# Substitutions in a helical minibinder against an ABC-three component C-terminal domain

The target is an ABC-three component systems C-terminal domain-containing protein from Alphaproteobacteria. The sequence used here may represent a single domain of it.

Target sequence: MTEFSQVPRLLDRLDKEISHGDTCVEGFIDDLQMFQDRRSSGSLVGLEAKLTDAERQDQLESALMKKEHFAKLLAKMQHYPSAQKIFALFLARINDVFENHIVPHVSLLDRQEVDQIIEERIIQPTLSDMGSGFEHFTITHAHIRGMIYWLADRCYVRWS

The site combines helix and loop. A helical stretch presents Glu68, Ala71, Lys72, Ala75, Lys76 and Gln78, with Phe28 and His79 on neighboring loops. Another loop runs from Arg38 through Ser40 and Ser41 to Val45, and Asp153 and Arg154 lie nearby. The binder has 68 residues and meets this surface with two helices.

Starting binder: SKEEAAERYDEDVNRLDREFREGVRRVEEAGRRGLSEEEVERRIQGLFERYLDSEKRAELNYSKALAQ

In silico complex, binder last:
Amino acid sequence: MTEFSQVPRLLDRLDKEISHGDTCVEGFIDDLQMFQDRRSSGSLVGLEAKLTDAERQDQLESALMKKEHFAKLLAKMQHYPSAQKIFALFLARINDVFENHIVPHVSLLDRQEVDQIIEERIIQPTLSDMGSGFEHFTITHAHIRGMIYWLADRCYVRWS
Amino acid sequence: SKEEAAERYDEDVNRLDREFREGVRRVEEAGRRGLSEEEVERRIQGLFERYLDSEKRAELNYSKALAQ
Repeated sequence: MTEFSQVPRLLDRLDKEISHGDTCVEGFIDDLQMFQDRRSSGSLVGLEAKLTDAERQDQLESALMKKEHFAKLLAKMQHYPSAQKIFALFLARINDVFENHIVPHVSLLDRQEVDQIIEERIIQPTLSDMGSGFEHFTITHAHIRGMIYWLADRCYVRWS
Repeated sequence: SKEEAAERYDEDVNRLDREFREGVRRVEEAGRRGLSEEEVERRIQGLFERYLDSEKRAELNYSKALAQ
């Protein structure tokens, strides 16, 4: 049993939480708060600098829009406990894939190879976990890329 | 120094993050008390736009500190 096998149950629970108005008033659970808390920027302050350092400045406008797109979803859903758990699981997957499969190998991977790892280990599994979602909550391809850029801005992931 | 400018930036954006989250929480509470769904969405959008403007300003201030 993987930790992601609980996503269908969390989606069911979220649907009920929305219908009943069952919200969290105490802020983020620890697993989500961990990513909300920013790491030190060091020498690369802001998303533009991070993309430029990785020779991805061509992606900047799209990255800002997708980061914004995810940030809006998080803001809308942040008060539902099951939504927080779903976000925490997906953010942890992204962080883990970058830490274990991308960052240690950046000198050996070109941009296309990094993008293929992102597609195969982050985007496709996350879309699969979500299935069709439901009327009030779905996570699209743009949201998933937005989560990556949101984490990069908070210094949890890097392409270079 | 560059390290001090980066630390100031980090402090600013952490504060902006907390203020944004608290603002959204208050608007959503107002929604549970009767504020229309349309008005809740409008107010959250306004908070988000102010957050983005403030974040851009924090980045600009960092860049100005380095250009000196």

All structures here are computed, so every effect on binding is a prediction rather than a measurement. Each step is compared with its parent, the best design up to that point. Substitutions are always in the binder.

## Step 1: glutamate 28 to aspartate, tyrosine 62 to phenylalanine

This pair of substitutions is predicted to be affinity-neutral. On helix 1, Glu28 rests against the target's His79, and the shorter aspartate keeps that contact while adding a hydrogen bond. On helix 2, phenylalanine meets the target's Val45 just as tyrosine does, suggesting that the ring suffices without its hydroxyl. Elsewhere, binder Arg21 loses contact with target Gln36. The starting design remains the parent.

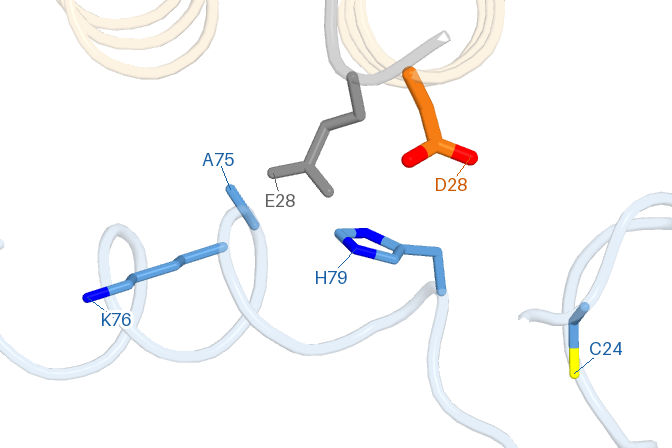
Glutamate 28 to aspartate near target Lys76 and His79, with the old side chain in gray, the new one in orange and target residues in blue. These views use one predicted model apiece and draw its polar contacts as dashes; the description keeps to bonds found in a majority of the models.

## Step 2: phenylalanine 20 to tyrosine, lysine 56 to alanine

Predicted binding by this variant trails the parent's by a wide margin. Phe20 of helix 1 lies against the target's Ala75, while Lys56 of helix 2 has no lasting contact. The variant cannot be placed reliably on the target. Burying a hydroxyl beside an alanine methyl group could be costly, though the loss of lysine may also contribute.

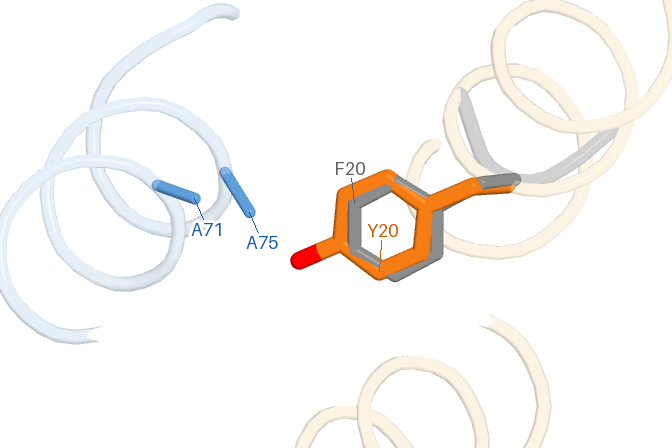
Phenylalanine 20 to tyrosine near target Ala71 and Ala75, with the variant overlaid on the parent's pose.

## Step 3: valine 24 to tryptophan, phenylalanine 48 to glutamine

These substitutions weaken modeled affinity for the target. In the parent, Val24 of helix 1 also touches the target's Ala75, and Phe48 of helix 2 spreads across Glu68, Ala71 and Lys72. No dependable binding geometry emerges for the variant. Tryptophan may crowd the space that valine fills, and glutamine offers much less nonpolar surface than a phenyl ring.

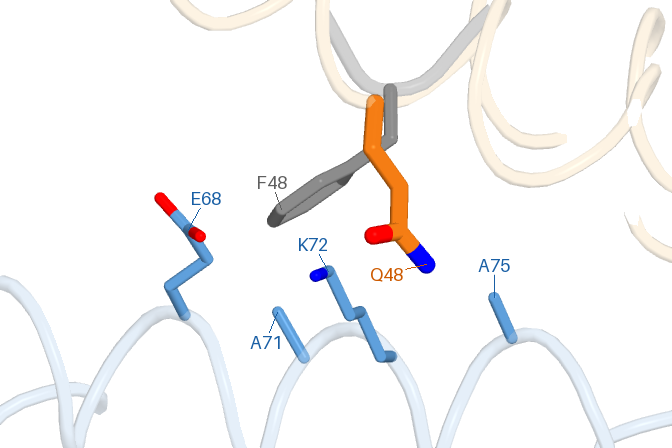
Phenylalanine 48 to glutamine near target Glu68, Ala71 and Lys72, superposed on the parent's pose.

## Step 4: valine 24 to tyrosine, arginine 32 to asparagine

Here the prediction is that binding goes down. Tyrosine puts another large ring where Val24 meets the target's Ala75, and asparagine replaces a helix 1 arginine that only grazes the target's Thr23. The variant's placement is uncertain. Two losses with aromatic residues at position 24 suggest limited room, although neither substitution is tested alone.

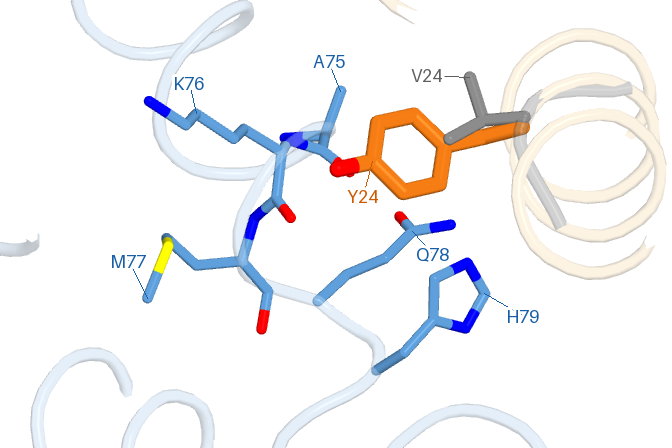
Valine 24 to tyrosine near target Ala75, Lys76 and Gln78, laid onto the parent's pose.

## Step 5: valine 13 to isoleucine, aspartate 17 to tyrosine

With these substitutions, engagement with the target is expected to be severely impaired. Both lie on helix 1, where Val13 leans on the target's Arg38 and Asp17 forms salt bridges with Arg38 and Arg154. The model finds no convincing arrangement for the variant. Isoleucine adds only one carbon, so the likelier cause is replacing a carboxylate between two positive charges with a bulky neutral ring.

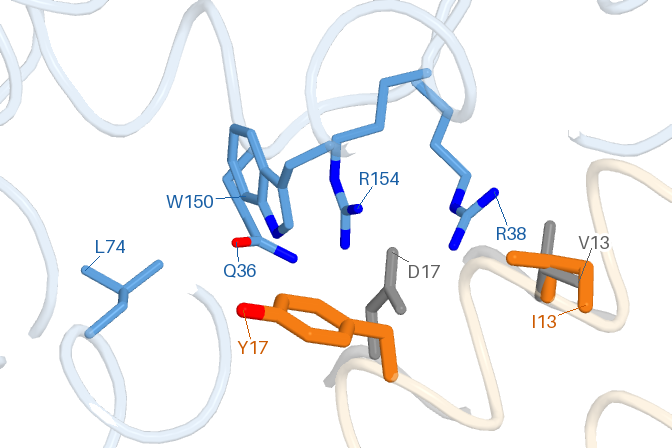
Aspartate 17 to tyrosine and valine 13 to isoleucine near target Arg38 and Arg154, overlaid on the parent's pose.

## Step 6: alanine 6 to tyrosine, phenylalanine 48 to arginine

Against the target, this variant is predicted to perform worse than the parent. Ala6, early in helix 1, just brushes the target's Gly42 and Val45, and tyrosine adds considerable bulk there. Arginine at 48 might in principle pair with the target's Glu68, but it gives up the ring and brings positive charge toward Lys72. With no trustworthy model of the complex, these explanations remain tentative.

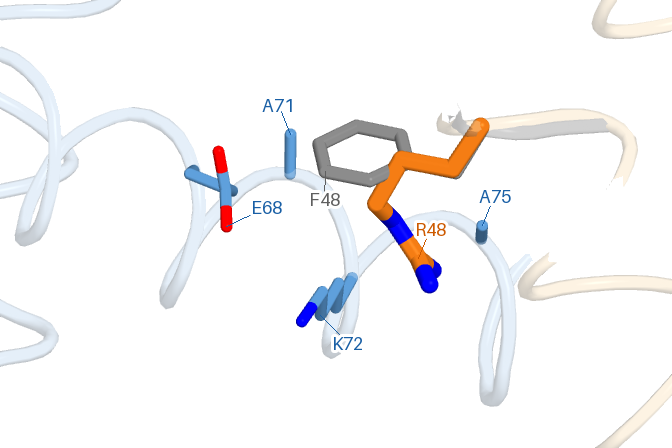
Phenylalanine 48 to arginine near target Glu68, Ala71 and Lys72, superposed on the parent's pose.

## Step 7: aspartate 10 to glutamine, glutamate 59 to arginine

This combination is predicted to reduce affinity. Asp10 of helix 1 sits against the target's Ser40 and hydrogen-bonds to both the side chain and backbone of Ser41. Glu59 of helix 2 lightly touches the target's Gly46 and Leu47. The variant's contacts are unresolved, but the longer, uncharged glutamine may fit the serine loop poorly, and the charge reversal at 59 could add to the cost.

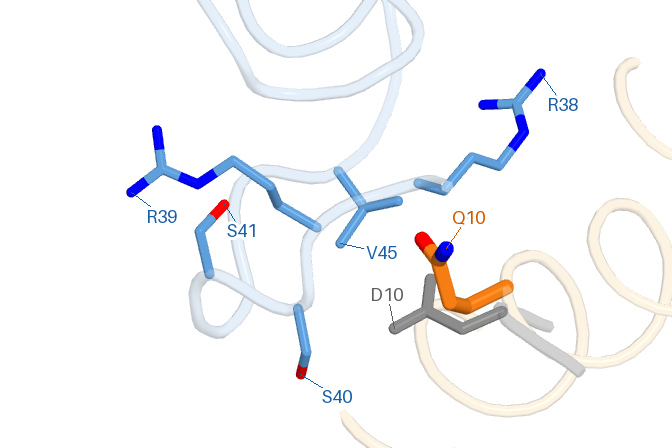
Aspartate 10 to glutamine beside target Arg38, Ser40 and Ser41.

## Step 8: arginine 21 to glutamine, phenylalanine 48 to histidine

Computed binding falls far below that of the parent. Arg21 of helix 1 lies against the target's Phe28 and Gln36 and makes a backbone hydrogen bond with Gln78. The variant has no well-defined position on the target. Glutamine may cover Phe28 less well, while histidine offers a smaller, more polar ring to Glu68, Ala71 and Lys72.

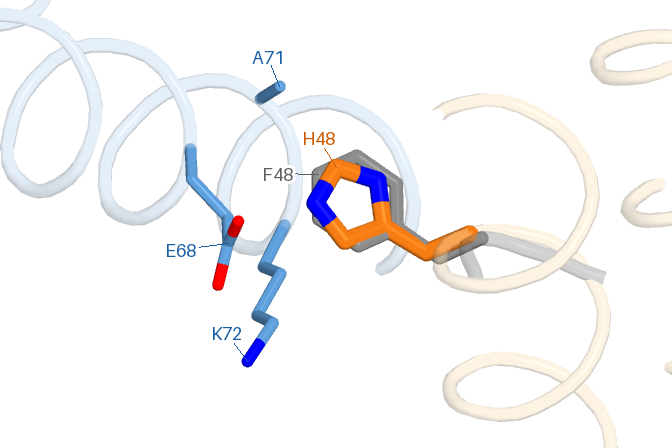
Phenylalanine 48 to histidine near target Glu68, Ala71 and Lys72, laid onto the parent's pose.

## Step 9: aspartate 10 to serine, leucine 52 to proline

These substitutions sharply weaken predicted affinity, and leave the binding geometry in doubt. Serine lacks the carboxylate with which Asp10 engages the target's Ser41. Leu52 rests on the target's Glu68 from within helix 2, where proline, having no backbone amide hydrogen, is likely to distort the helix. Either could explain the loss.

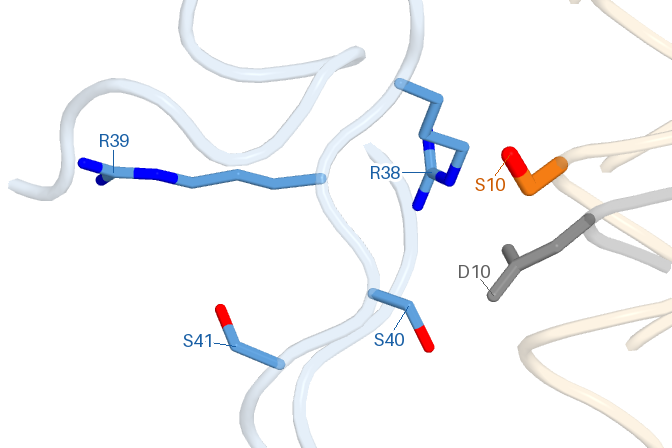
Aspartate 10 to serine beside target Arg38, Ser40 and Ser41.

## Step 10: arginine 21 to methionine, glutamate 55 to histidine

The prediction here is that binding goes up substantially. Met21 keeps the contact with the target's Phe28 and the backbone hydrogen bond with Gln78. It leaves Gln36 and now packs against Leu74, Ala75 and Gln78, a largely nonpolar patch that plausibly suits a flexible thioether better than a charged group.

On helix 2, Glu55 forms salt bridges with the target's Arg38 and Lys67 but also sits near the like-charged Asp153. His55 only skims Arg38, giving up both the bridges and the possible repulsion. Binder Ile44 gains contact with target Lys76, and Phe48 loses target Ala71. The credit cannot be divided between the substitutions, and both pass into the new parent.

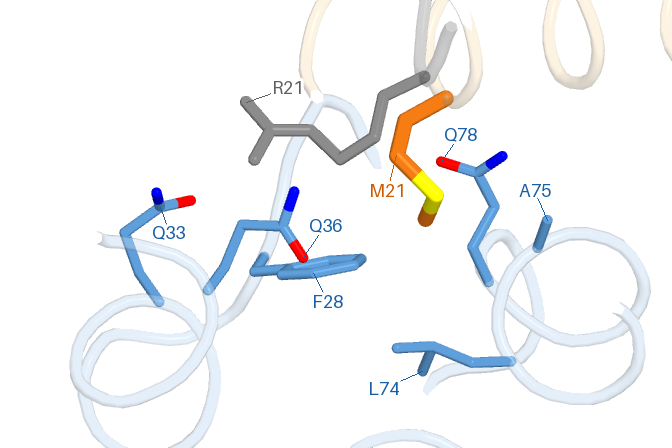
Arginine 21 to methionine among target Phe28, Leu74, Ala75 and Gln78.

## Step 11: glutamate 28 to valine, tyrosine 62 to phenylalanine

If the binder takes on these substitutions, its engagement is expected to suffer. Val28 still touches the target's His79, and Phe62 still touches Val45. Binder Arg32 gains packing with His79 and a hydrogen bond to the target's Thr23 backbone, while Asp10 loses its bond to the Ser41 backbone. Since Phe62 is tolerated in step 1, suspicion falls on losing the carboxylate at 28, although the parents differ.

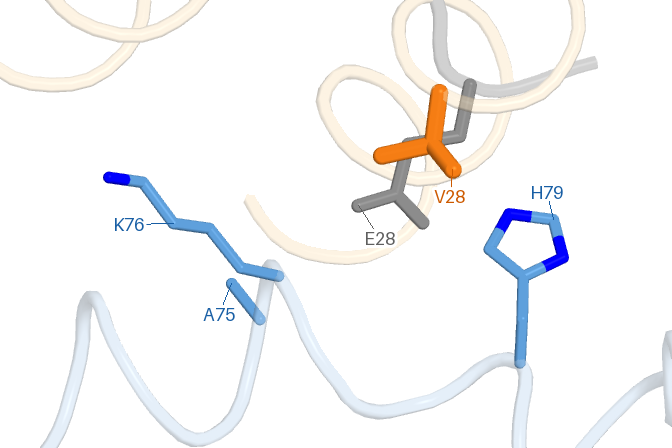
Glutamate 28 to valine near target Lys76 and His79.

## Step 12: asparagine 14 to histidine, arginine 32 to tryptophan

In the model, this variant performs far worse than the parent. Asn14 of helix 1 packs against the target's Arg38, whereas histidine makes only glancing contact with Gln36, Asp37 and Arg38. In this parent, Arg32 touches the target's Cys24 and hydrogen-bonds to His79; tryptophan lies against Thr23 and His79 without that bond.

Binder Asp10 gains a salt bridge with Arg38 but loses both hydrogen bonds to Ser41, and Arg25 parts from target Glu26. Loosening at both ends of the helix may account for the decline.

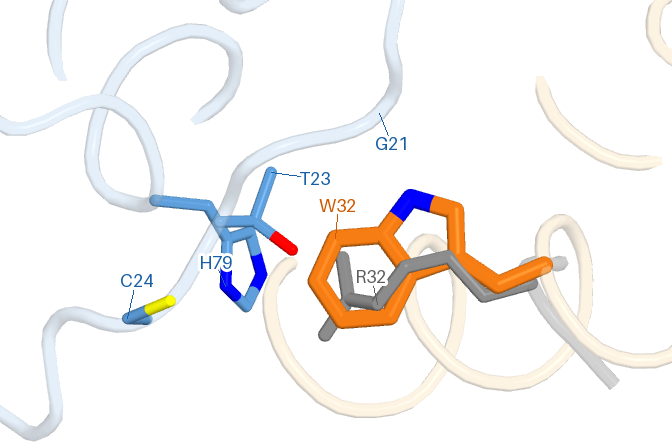
Arginine 32 to tryptophan near target Thr23, Cys24 and His79.

## Step 13: arginine 25 to alanine, isoleucine 44 to valine

This pair is computed to be neutral for affinity. Arg25 of helix 1 rests on the target's Glu26, while alanine scarcely reaches Gln78 and His79. On helix 2, valine preserves the contact of Ile44 with the target's Lys76. That lysine also gains packing from binder Val24 and a salt bridge from Glu28, which may offset the trimming. The parent is retained.

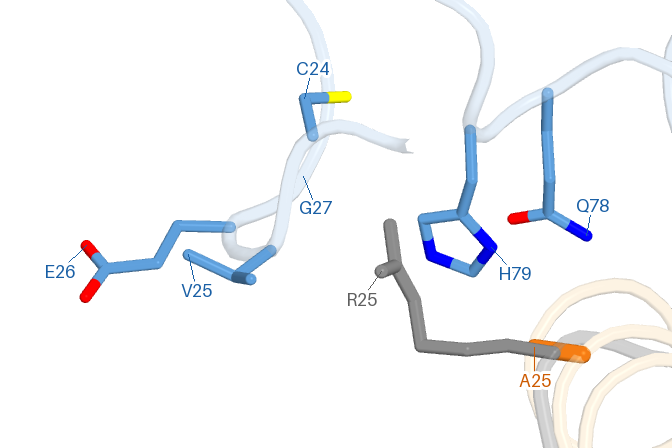
Arginine 25 to alanine near target Glu26, Gln78 and His79.

## Step 14: arginine 25 to histidine, tyrosine 51 to tryptophan

Predicted binding lags far behind the parent's, and no reliable complex is obtained. Tyr51 of helix 2 hydrogen-bonds to the target's Arg38 in the starting design but has no consistent partner in this parent. Because alanine is tolerated at 25, losing arginine's contact with target Glu26 is an unlikely cause. One of the new rings may fit badly, but the contacts do not settle which.

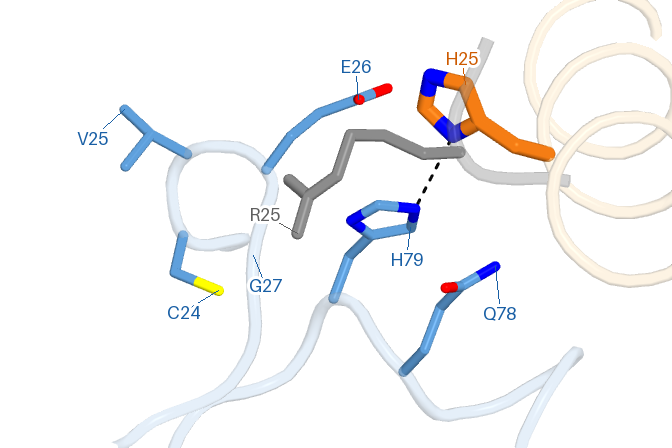
Arginine 25 to histidine near target Glu26, Gln78 and His79.

## Step 15: phenylalanine 20 to lysine, phenylalanine 48 to isoleucine

These substitutions greatly weaken expected affinity. They remove the ring over the target's Ala75 and the ring across Glu68 and Lys72, and the variant cannot be positioned with confidence. Lysine would bring charge to a nonpolar contact, while isoleucine, though hydrophobic, lacks the reach and flat face of phenylalanine.

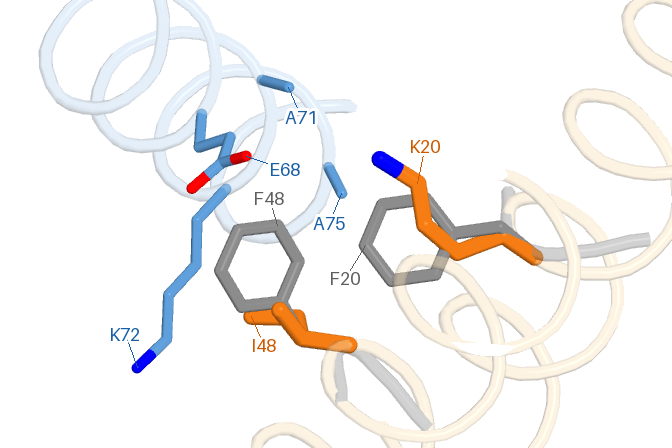
Phenylalanine 48 to isoleucine and phenylalanine 20 to lysine near target Glu68, Lys72 and Ala75, overlaid on the parent's pose.

## Step 16: phenylalanine 20 to tryptophan, histidine 55 to leucine

For this pair, predicted binding goes up. Trp20 keeps the contact with the target's Ala75 and offers a broader, mostly nonpolar face. Leu55 drops histidine's faint contact with Arg38 and finds no regular partner, though leucine generally favors helix formation. Binder Arg25 shifts from target Glu26 to Gln78, and Ile44 leaves Lys76. These contacts do not clearly explain the gain or assign it to either substitution. Both are carried forward.

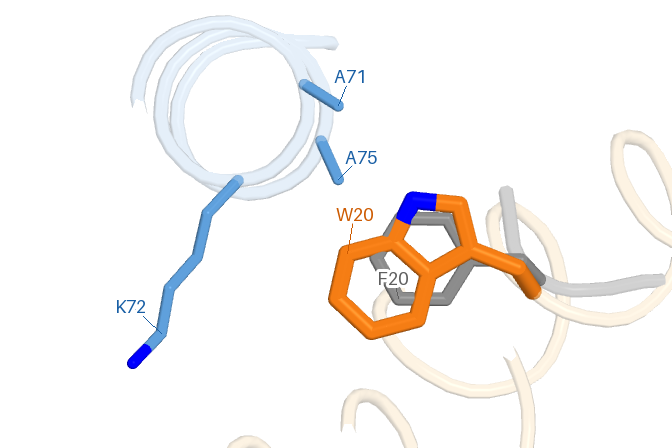
Phenylalanine 20 to tryptophan near target Ala71, Lys72 and Ala75.

## Step 17: tryptophan 20 to tyrosine, methionine 21 to alanine

With these substitutions, modeled engagement is strongly impaired and the binder's placement becomes uncertain. Alanine is probably too short to span the target's Phe28, Ala75 and Gln78 as Met21 does. Tyrosine at 20 again accompanies a large loss. Since the bigger tryptophan is accepted over Ala75, the hydroxyl is a more plausible liability than size.

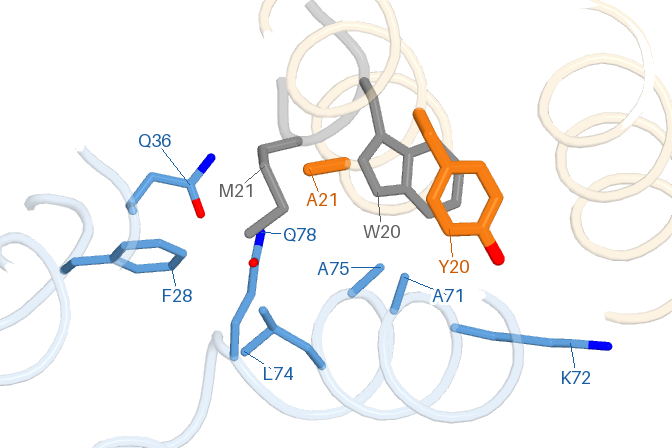
Methionine 21 to alanine and tryptophan 20 to tyrosine near target Phe28, Ala75 and Gln78.

## The resulting design

The best design is that of step 16, which differs from the start by Trp20, Met21 and Leu55. Its interface is modeled with confidence, and it is predicted to bind far better than the starting binder.

Final binder: SKEEAAERYDEDVNRLDREWMEGVRRVEEAGRRGLSEEEVERRIQGLFERYLDSLKRAELNYSKALAQ

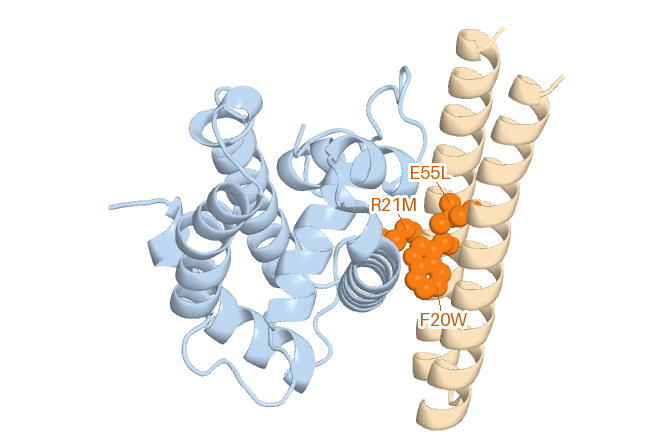
The whole final complex, with the target in pale blue, the binder in pale orange and the side chains that differ from the start as orange spheres.

## What the target wants from a binder

The predictions favor a nonpolar center around the target's Ala75: tryptophan at binder position 20, methionine at 21 reaching Phe28 and Gln78, and a compact valine at 24. On helix 2 they favor phenylalanine at 48, against the target's Glu68 and Lys72. Every variant replacing it fares worse, although each also carries a second substitution.

Around this center, they favor acidic side chains, with Asp17 between the target's Arg38 and Arg154, Asp10 at Ser41, and a carboxylate at 28 beside His79. Binder Val13 and Asn14 support the Arg38 contact, Glu41 and Gln45 engage the target's lysines, and Tyr9 and Tyr62 cover Val45. Position 55 does well uncharged, and smaller residues appear tolerable at 25 and 44.

The models argue against tyrosine or lysine at 20, glutamine or alanine at 21, large rings at 24, proline within helix 2, and removing the carboxylates at 10, 17 or 28. Since all substitutions come in pairs, these preferences for individual positions remain inferences.